# Reading an antibody interface on an XRE-family regulator, one variant at a time

The target is a DNA-binding transcriptional regulator of the XRE family, from Oscillospiraceae; the sequence used here may be just one domain of it. Proteins of this family typically grip DNA through a helix-turn-helix fold. The binder is an antibody Fv, a VH paired with a VL.

Nothing here comes from a lab bench: structures and outcomes alike are computed, with each effect judged by how favorably a structure prediction model rates the interface. Each variant is compared with the parent, meaning the best design so far. Residues are numbered sequentially along each chain, not by an antibody scheme.

Target sequence: MRGDRLADLRKDKGLTQQDLANELNISYHTISSYETNRSNPDDEMKIKIARIFDVTLDYLLGLIDEQVSFRRDNPVDLTEEGLIRAISEKHRELGEYMELLREVHKSKE

Starting design: VH: EVQLVQSGAEVKKPGESLKISCKGSGYSFPSYWIGWVRQMPGKGLEWMGIILTKFSVIRYSPSFQGQVTISADKSISTAYLQWSSLKASDTAMYYCARDIGYGLSPAFDIWGQGTMVTVSS VL: DIQMTQSPSTLSASVGDRVTITCRASQSISDYLAWYQQRPGKAPKLLIYKASSLQSGVPSRFSGSGSGTEFTLTISSLQPDDFATYYCQHGDKAEGNITFGQGTKVEIK

Backbone model:
Amino acid sequence: MRGDRLADLRKDKGLTQQDLANELNISYHTISSYETNRSNPDDEMKIKIARIFDVTLDYLLGLIDEQVSFRRDNPVDLTEEGLIRAISEKHRELGEYMELLREVHKSKE
Amino acid sequence: EVQLVQSGAEVKKPGESLKISCKGSGYSFPSYWIGWVRQMPGKGLEWMGIILTKFSVIRYSPSFQGQVTISADKSISTAYLQWSSLKASDTAMYYCARDIGYGLSPAFDIWGQGTMVTVSS
Amino acid sequence: DIQMTQSPSTLSASVGDRVTITCRASQSISDYLAWYQQRPGKAPKLLIYKASSLQSGVPSRFSGSGSGTEFTLTISSLQPDDFATYYCQHGDKAEGNITFGQGTKVEIK
């Protein structure tokens, strides 16, 4: 796992290492160890981290550099959380197309 | 689209309790910090505290620690500010505001309309 | 504790004037500074974040500059709608140390 990406995700949300440790139910020292690549979380913890920050495992592991574009290419997560997340993204995309439609002046039904 | 709608004005007596609300809509409410800001009549802005419900984090200004309770109910996209015993000096306008959602530097990009709280005997 | 001091407390200016408001921090805060406008009877409105980034929908006559301990908000050509009180704000979400300046009232001469 890219520890530097974990640190960036945490800081981007305005969280301390202790805040993230509390959420993940692990120690502050374990978070520090992950962020400095001194240790590597197991696969279950990697999935939990990815879900909490709404990023792909591929981004978190360093396989891709773009966290936003991979969400659009992800297989649908069939858990309730994954379906809610997919629906929310489709709703945002729909809103963007509705604004483009208004710009072309097709306002009438 | 993205908006914060606050509960209505309150007229209270000293010693009464109060809980005011701030409901977010048009965005993923739990993923953004919500701040509470006090403005006493004719005075400036004072930060009271900030909450991020997704991570269950609440931070208070030292001036307001122990004076108010900040909470949220993410199932209804609502943040709360609460007093157990109001004082006349709590008479002020209270704003909720959403942070822009990235970085360590706070920047409140969406504001509620404010809730006027009047405490008088 | 970081103290934020705005100057001047009040200024009188005419439409078309260039207006400069200063915010000084008691110690270096990097670029962790935002500027707000508050018109009478209205909620504050974000103008500038990260010292110099213009918020979407804010007119380009507003600009922010500075880093470290001294920051300025500039209105290049004052408009009637710019009659308001302006606040700087410093903070760090991870530390929970958020502070507003005392405000600068801009009055139309």
């Amino acid at each position: 796992m890219r520890g530097d990406r974990l640190a960036d995700l945490r800081k981007d949300k305005g969280l301390t290492q202790q805040d993230l440790a509390n959420e993940l139910n692990i120690s502050y020292h374990t978070i520090s160890s992950y962020e400095t690549n001194r240790s590597n979380p197991d696969d279950e913890m990697k999935i939990k981290i990815a879900r909490i920050f709404d990023v792909t495992l591929d981004y978190l592991l360093g396989l891709i550099d773009e966290q936003v574009s991979f969400r659009r290419d992800n297989p649908v997560d069939l858990t309730e959380e994954g379906l809610i997340r997919a629906i929310s993204e489709k709703h945002r995309e729909l809103g963007e197309y509705m604004e483009l439609l208004r710009e072309v002046h097709k306002s009438k039904e | 689209e993205v908006q914060l709608v606050q509960s209505g004005a309150e007229v209270k007596k000293p010693g009464e309790s109060l809980k005011i609300s701030c409901k977010g809509s048009g965005y993923s409410f739990p993923s953004y910090w919500i701040g509470w800001v006090r403005q006493m009549p004719g005075k400036g802005l004072e930060w009271m505290g900030i909450i991020l419900t997704k991570f269950s984090v609440i931070r208070y200004s030292p001036s307001f620690q122990g004076q108010v309770t900040i909470s949220a109910d993410k199932s209804i996209s609502t943040a709360y500010l609460q007093w157990s015993s109001l004082k006349a000096s709590d008479t002020a306008m209270y704003y909720c505001a959403r942070d822009i959602g990235y970085g360590l530097s706070p920047a409140f990009d969406i504001w509620g309309q404010g809730t006027m709280v009047t405490v008088s005997s | 504790d970081i103290q934020m001091t705005q100057s001047p407390s009040t200024l009188s200016a005419s439409v078309g004037d260039r207006v400069t408001i200063t915010c000084r921090a008691s110690q270096s805060i990097s670029d962790y500074l935002a500027w707000y406008q508050q018109r009478p009877g209205k909620a504050p409105k974000l103008l500038i974040y990260k010292a110099s980034s213009l918020q979407s929908g804010v007119p380009s006559r507003f600009s922010g500059s500075g880093s470290g301990t001294e920051f300025t908000l500039t209105i290049s050509s004052l408009q009637p709608d710019d009659f308001a009180t302006y606040y700087c704000q410093h903070g760090d979400k991870a530390e929970g140390n958020i502070t507003f300046g005392q405000g600068t009232k801009v009055e139309i001469k």

The site is a small greasy patch ringed by charge. On the target, Lys11, Asp12 and Lys13 lie in one helix, Gly14 and Leu15 in the loop after it, and Asp19 and Glu23 in the next helix, with Ile52 on a further helix. The starting VH does most of the work. In CDR-H2, Phe55 packs against target Leu15, Glu23, Ile52 and Phe53, while Arg59 forms a salt bridge with target Asp19. CDR-H1 reaches target Lys13, and CDR-H3 lies along target Lys11, Asp12 and Gly14.

## VH Trp33Leu/Val57Ala

With Trp33Leu/Val57Ala in place, binding to the target is predicted to be much weaker than for the parent, which stays as it is. In the parent, the side chain of Trp33 (CDR-H1) hydrogen-bonds to the backbone of target Lys13, and Val57 (CDR-H2) packs against target Asp19. The model settles on no reliable pose for the variant, so its new contacts can't be read. Leucine cannot form tryptophan's side-chain hydrogen bond, which may contribute, but the pair is tested together and neither substitution can be blamed alone.

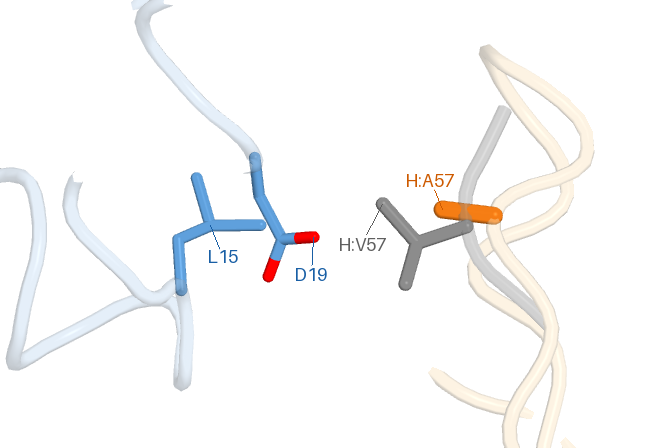
VH Val57Ala laid onto the parent's pose, with the old side chain in gray, the new one in orange and target residues Leu15 and Asp19 in blue. Only one of the repeated predictions is pictured each time, with dashes for its possible hydrogen bonds; the text follows the consensus of the predictions, so the two can differ.

## VH Leu52Phe

Outcome of Leu52Phe: it is predicted to stabilize the complex with the target, and it is carried forward into a new parent. Position 52 is in CDR-H2. Leu52 only grazes target Lys13 and Leu15, whereas Phe52 packs firmly against Leu15. Its neighbor Phe55 also picks up target Leu20. The backbone hydrogen bond from Ser31 to target Lys13 disappears, evidently an affordable loss. The likely reason for the gain is size: a larger hydrophobic ring covers more of a greasy patch.

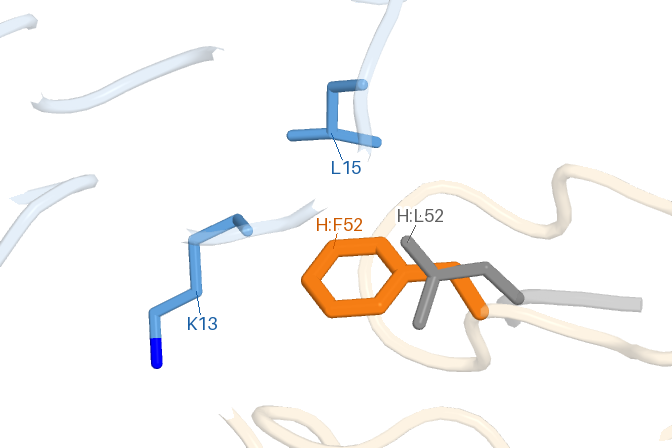
VH Leu52Phe beside target residues Lys13 and Leu15.

## VH Ser28His/Arg59Phe

The modeled complex suggests that Ser28His/Arg59Phe, versus the parent, greatly loosens binding to the target, so neither substitution is kept. Ser28, in CDR-H1, makes only slight contact with target Asp73. Arg59, in CDR-H2, does far more: its side chain hydrogen-bonds to the backbone of target Gly14 and forms a salt bridge with target Asp19. The variant has no dependable pose to compare. Phenylalanine carries no charge to pair with Asp19, a plausible source of the loss, though His28 can't be cleared.

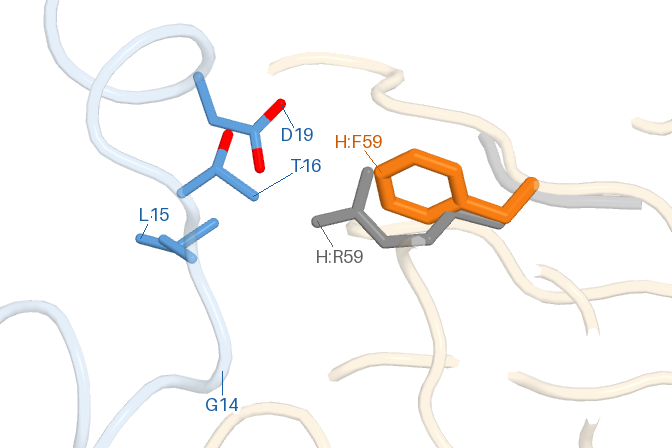
VH Arg59Phe laid onto the parent's pose, with target residues Gly14, Leu15, Thr16 and Asp19.

## VH Trp33Thr/Gly101Tyr, VL Ala94Leu

With Trp33Thr/Gly101Tyr in VH and Ala94Leu in VL, binding to the target is predicted to be much weaker than for the parent, which remains unchanged. Trp33 again starts with its side-chain hydrogen bond to the backbone of target Lys13. Gly101 (CDR-H3) lightly touches target Asp12 and Lys13, and VL Ala94 (CDR-L3) lightly touches target Gly14 and Thr16. The model can't place the variant with confidence. One possible reason is size, since a large side chain is lost at 33 while bulk is added at two close-fitting spots. The three effects can't be separated.

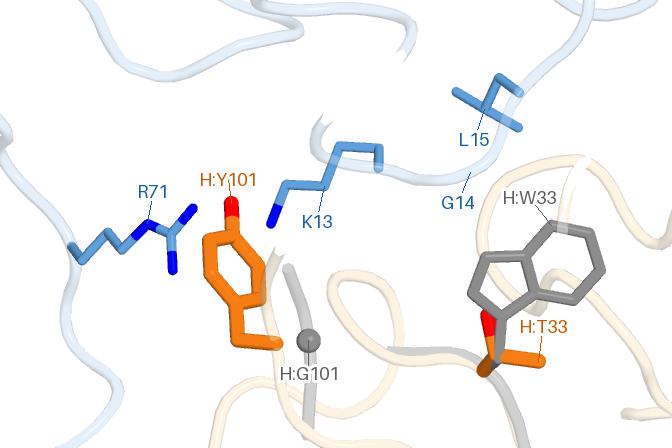
VH Gly101Tyr and Trp33Thr laid onto the parent's pose, with target residues Lys13, Gly14, Leu15 and Arg71.

## VH Tyr102Phe/Leu104Pro

Outcome of Tyr102Phe/Leu104Pro: the pair is predicted to stabilize the complex with the target, and both substitutions join the parent. They sit in CDR-H3. Position 102 brushes target Asp12 before and after. Leu104 packs against target Lys11 and Gly14, but Pro104 only skims Lys11, so direct contact actually shrinks here. The gains lie nearby: the backbone of VH Gly101 now hydrogen-bonds to target Lys13, and VL Ala94 pairs backbone to backbone with target Gly14. Proline stiffens a loop, which may favor this arrangement, but the pair isn't split.

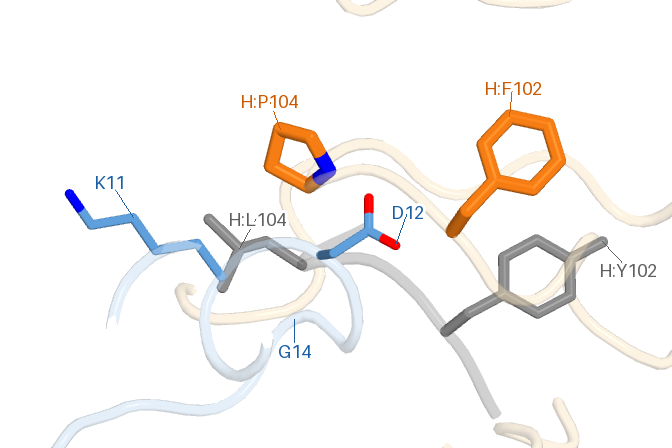
VH Leu104Pro and Tyr102Phe beside target residues Lys11, Asp12 and Gly14.

## VH Ser31Asp/Thr53Ala, VL Asn97Val

The modeled complex suggests that Ser31Asp/Thr53Ala in VH with Asn97Val in VL, versus the parent, tightens binding to the target, and all three are carried forward. In this parent, Ser31 (CDR-H1) again has its backbone hydrogen bond to target Lys13. Asp31 trades that for a salt bridge with target Arg71. Thr53 (CDR-H2) and VL Asn97 (CDR-L3) have no steady target contact, and neither do their replacements. Opposite charges meeting at Arg71 are the visible candidate for the gain, but no variant isolates Asp31.

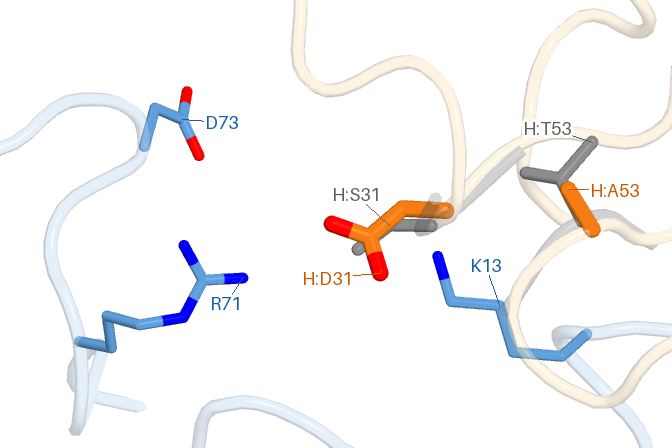
VH Ser31Asp and Thr53Ala, with target residues Lys13, Arg71 and Asp73.

## VH Gly101Arg

With Gly101Arg in place, binding to the target is predicted to be much weaker than for the parent, so Gly101 stays. This is a single substitution, so the effect belongs to it. In CDR-H3, Gly101 lies lightly against target Asp12 and Lys13. Arg101 does gain a salt bridge with target Asp73, but it also puts positive charge close to Lys13. Elsewhere, VH Lys54 stops packing against target Ile52, and Phe55 loses its contact with Asp19. The likely reading is that a large, charged side chain disturbs a close fit, and one new salt bridge doesn't repay the cost.

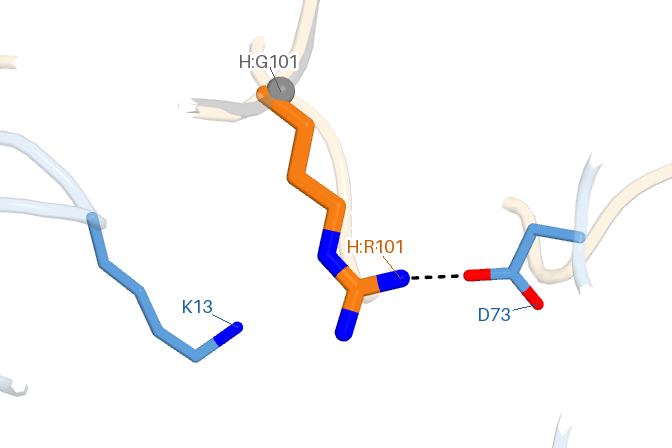
VH Gly101Arg with the old binder laid onto the new pose, beside target residues Lys13 and Asp73.

## VH Val57Ala

Outcome of Val57Ala: it is predicted to leave the complex with the target essentially unchanged, and the parent keeps its valine. Val57, in CDR-H2, packs against target Asp19, while the smaller Ala57 only grazes it. Asp19 is charged, so a hydrophobic contact with it probably contributes little. Tested alone here, the substitution looks harmless, which makes it a less likely cause of the collapse seen alongside Trp33Leu, although that test used an earlier parent.

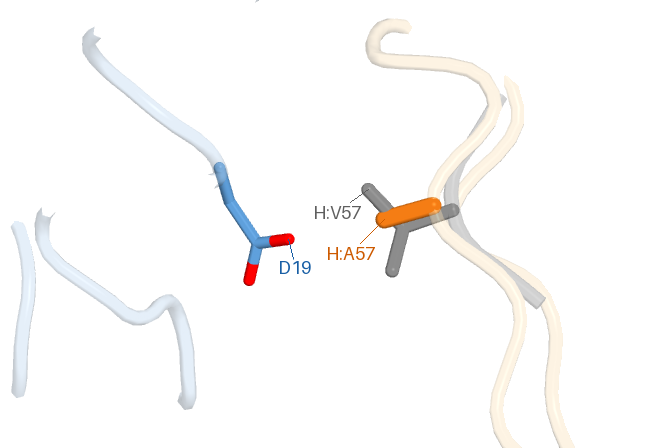
VH Val57Ala beside target residue Asp19.

## VL Lys93Arg

The modeled complex suggests that Lys93Arg, versus the parent, greatly loosens binding to the target, and it isn't kept. The result is striking for so conservative a swap. In CDR-L3, both Lys93 and Arg93 pack against target Gly14, and both are positively charged. Yet the whole pose shifts: VH Phe55 loses target Asp19, and the backbone pairings of VH Gly103 with Asp12 and of VL Ala94 with Gly14 both break. Arginine's bulkier head group may not fit here, but the local contact alone doesn't explain the drop.

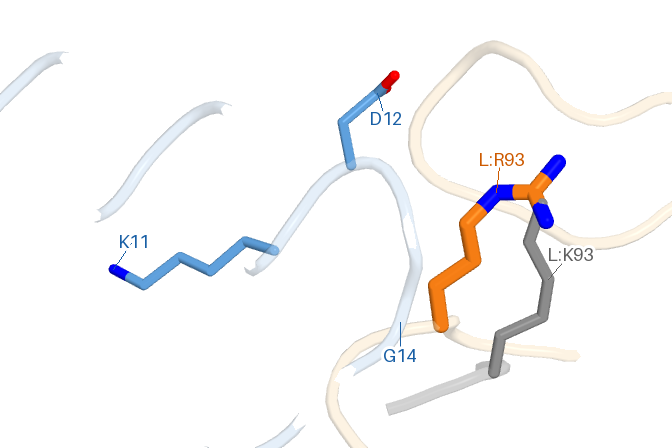
VL Lys93Arg with the old binder laid onto the new pose, beside target residues Lys11, Asp12 and Gly14.

## VH Lys54Val, VL Ala94Lys

With Lys54Val in VH and Ala94Lys in VL, binding to the target is predicted to be much weaker than for the parent, which stands. The side chain of Lys54 (CDR-H2) hydrogen-bonds to the backbone of target Ile52 and packs against that residue, despite sitting near the like charge of target Arg71. Val54 merely brushes target Glu23, having neither lysine's reach nor its charge. In CDR-L3, Lys94 loses the backbone pairing that Ala94 has with target Gly14. Either change could matter, and the test doesn't say which does.

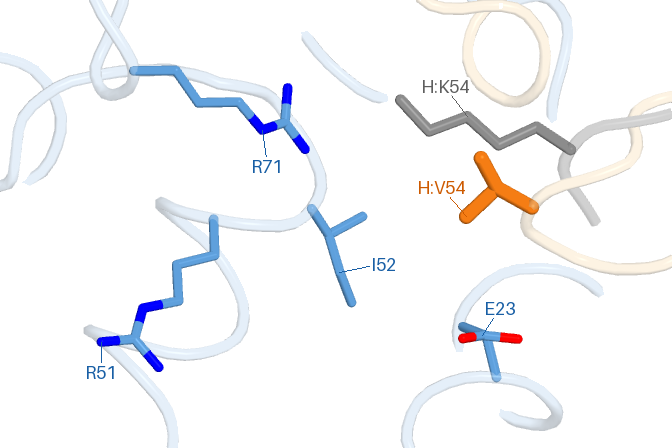
VH Lys54Val, with target residues Glu23, Arg51, Ile52 and Arg71.

## VH Phe55Leu/Arg59His

Outcome of Phe55Leu/Arg59His: the pair is predicted to strongly destabilize the complex with the target, and the parent keeps both original residues. These are two busy CDR-H2 positions. Phe55 packs against target Leu15, Asp19, Leu20, Glu23 and Ile52, and Arg59 holds the backbone of target Gly14 and the charge of Asp19. No trustworthy pose emerges for the variant. Leucine stays hydrophobic but lacks the flat aromatic ring, and histidine is shorter than arginine and often uncharged. Both are reasonable suspects, and they remain tangled together.

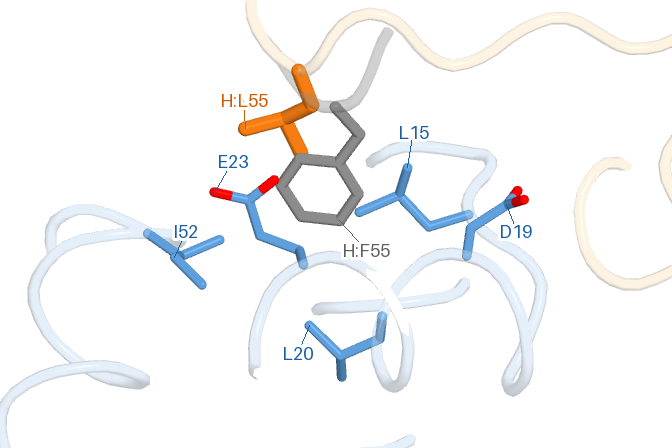
VH Phe55Leu, with target residues Leu15, Asp19, Leu20, Glu23 and Ile52.

## VH Ser28Tyr/Asp31Gly/Phe55Tyr

The modeled complex suggests that Ser28Tyr/Asp31Gly/Phe55Tyr, versus the parent, greatly loosens binding to the target, and none of the three is kept. Ser28 has no steady target contact in this parent. Asp31 has its salt bridge with target Arg71, which glycine, lacking a side chain, cannot make. Tyr55 keeps an aromatic ring but adds a polar hydroxyl where Phe55 fills a largely greasy pocket. Again the model commits to no clear pose, so how the loss divides among the three is unknown.

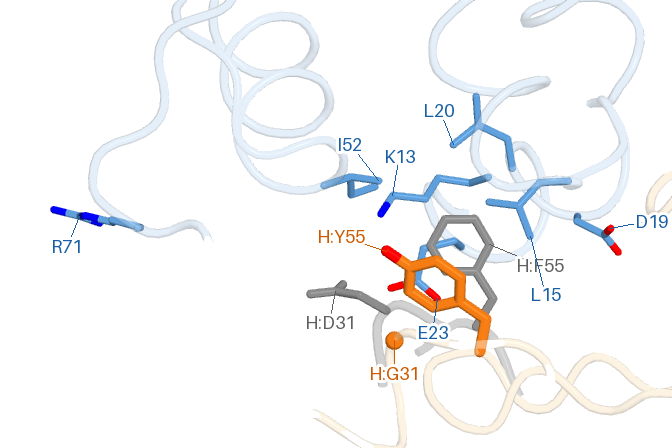
VH Phe55Tyr and Asp31Gly, with target residues Lys13, Leu15, Asp19, Leu20, Glu23, Ile52 and Arg71.

## VH Lys54Arg/Gly103Gln

With Lys54Arg/Gly103Gln in place, binding to the target is predicted to be about the same as for the parent, which is retained. Arg54 gives up lysine's contacts with target Ile52 and only skims Glu23. In CDR-H3, Gln103 keeps the backbone-to-backbone hydrogen bond with target Asp12, though a second backbone bond to Asp12 is gone. At the edge, VH Val2 now packs against target Asn74 and Pro75, and VH Tyr27 against Asp73. These new contacts may offset the losses.

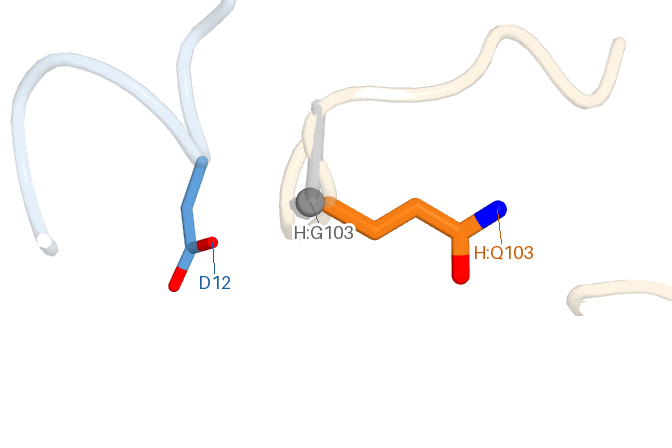
VH Gly103Gln with the old binder laid onto the new pose, beside target residue Asp12.

## VH Ile34Val

Outcome of Ile34Val: it is predicted to leave the complex with the target about as it was, and the parent keeps isoleucine. Position 34 lies at the end of CDR-H1 and has no steady target contact with either residue. The two side chains are both hydrophobic and differ little in size, so a neutral result is unsurprising.

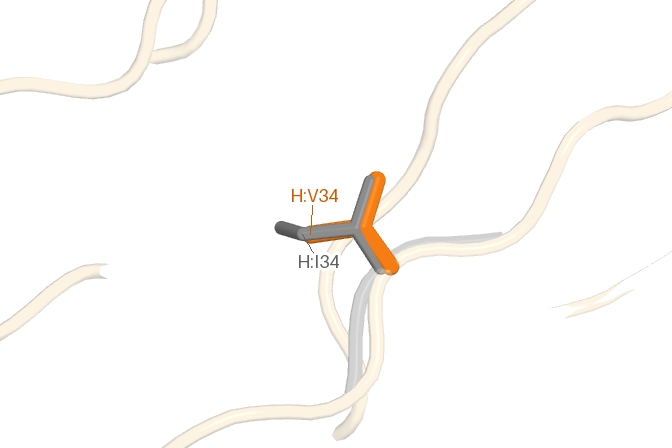
VH Ile34Val, with no target residue close enough to be drawn.

## VH Trp33Phe/Phe55Ile

The modeled complex suggests that Trp33Phe/Phe55Ile, versus the parent, loosens binding to the target, and the parent is unchanged. Phe33 packs against target Leu15 but loses tryptophan's hydrogen bond to the backbone of target Lys13. Ile55 still packs against Leu15, Asp19, Glu23 and Ile52, but no longer Leu20. Phe52 gains packing on Lys13, and the side chain of Lys54 hydrogen-bonds to the backbone of Arg51. The new contacts don't compensate in the prediction, perhaps because phenylalanine can't replace the lost hydrogen bond. The pair leaves the split open.

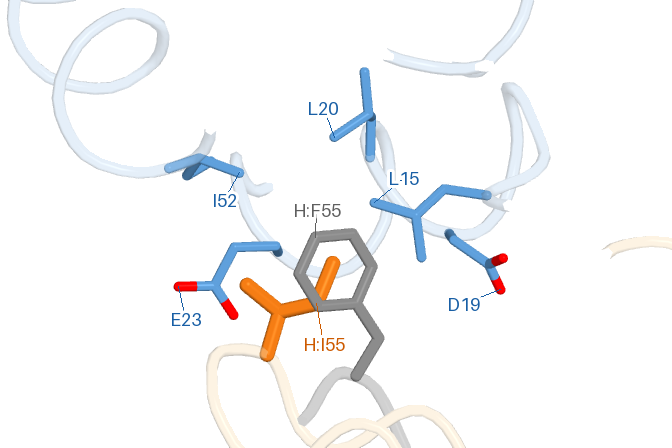
VH Phe55Ile, with target residues Leu15, Asp19, Leu20, Glu23 and Ile52.

## VH Arg59Lys/Gly103Lys

With Arg59Lys/Gly103Lys in place, binding to the target is predicted to be much weaker than for the parent, which is kept. Arg59 starts with its hydrogen bond to the backbone of target Gly14 and its salt bridge with Asp19, and Gly103 with its backbone bonds to Asp12. The variant yields no pose firm enough to interpret. Lysine preserves the positive charge at 59, so if that position is at fault, charge alone isn't sufficient there. Lys103 could equally be responsible.

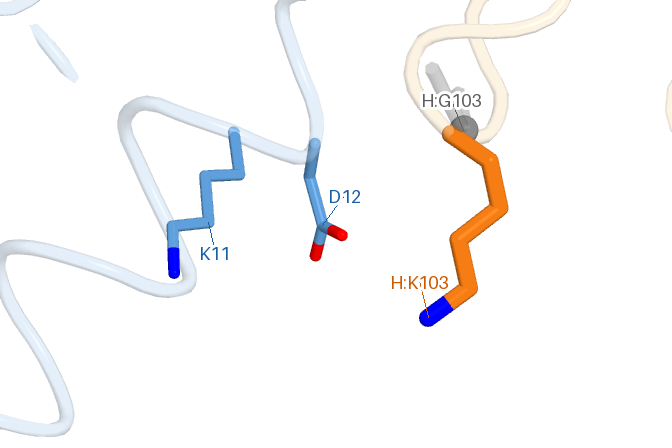
VH Gly103Lys, with target residues Lys11 and Asp12.

## The final design

The best design is the parent that emerges from Ser31Asp/Thr53Ala/Asn97Val. Relative to the start, it carries Ser31Asp, Leu52Phe, Thr53Ala, Tyr102Phe and Leu104Pro in VH, and Asn97Val in VL. Its predicted binding is far stronger than the starting design's, and its modeled interface is confident.

Final design: VH: EVQLVQSGAEVKKPGESLKISCKGSGYSFPDYWIGWVRQMPGKGLEWMGIIFAKFSVIRYSPSFQGQVTISADKSISTAYLQWSSLKASDTAMYYCARDIGFGPSPAFDIWGQGTMVTVSS VL: DIQMTQSPSTLSASVGDRVTITCRASQSISDYLAWYQQRPGKAPKLLIYKASSLQSGVPSRFSGSGSGTEFTLTISSLQPDDFATYYCQHGDKAEGVITFGQGTKVEIK

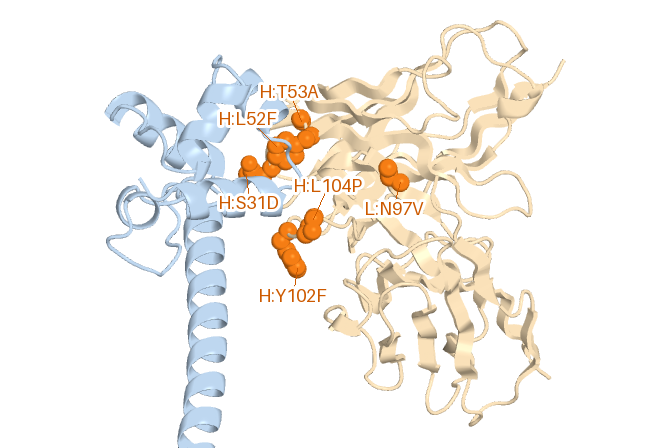
The whole final complex, with the target in pale blue, the binder in pale orange and the side chains that differ from the start as orange spheres.

## What this target wants from a binder

The predictions favor a hydrophobic, aromatic center in CDR-H2. Phe52 covers target Leu15, an effect seen in isolation. Phe55 fills the patch around Leu15, Leu20 and Ile52, and leucine, tyrosine and isoleucine all accompany losses there, though always alongside other substitutions.

Around that center, polar and charged groups need matching partners. Trp33 looks worth keeping for its hydrogen bond to the backbone of target Lys13; leucine, threonine and phenylalanine all appear in weaker variants. Arg59 suits target Asp19 and Gly14, and phenylalanine, histidine and lysine all coincide with large losses. An acidic residue at 31 suits target Arg71. A long, positive side chain seems right at 54, where arginine is tolerated and valine is not, at least in company. All of these rest on combined substitutions.

The predictions also favor restraint where the chains lie close to target Lys13 and Gly14. Gly101 should stay small, since arginine alone is costly, and VL Lys93 should stay lysine, since even arginine alone is costly. VL Ala94 is best left small, though its evidence is mixed with other changes. Gly103 accepts glutamine in one pairing, while lysine appears only in a failed one. Val57 and Ile34 leave more freedom, as trimming either barely matters. What to avoid, then, is added bulk or positive charge beside target Lys13, and the assumption that a similar side chain will behave the same way.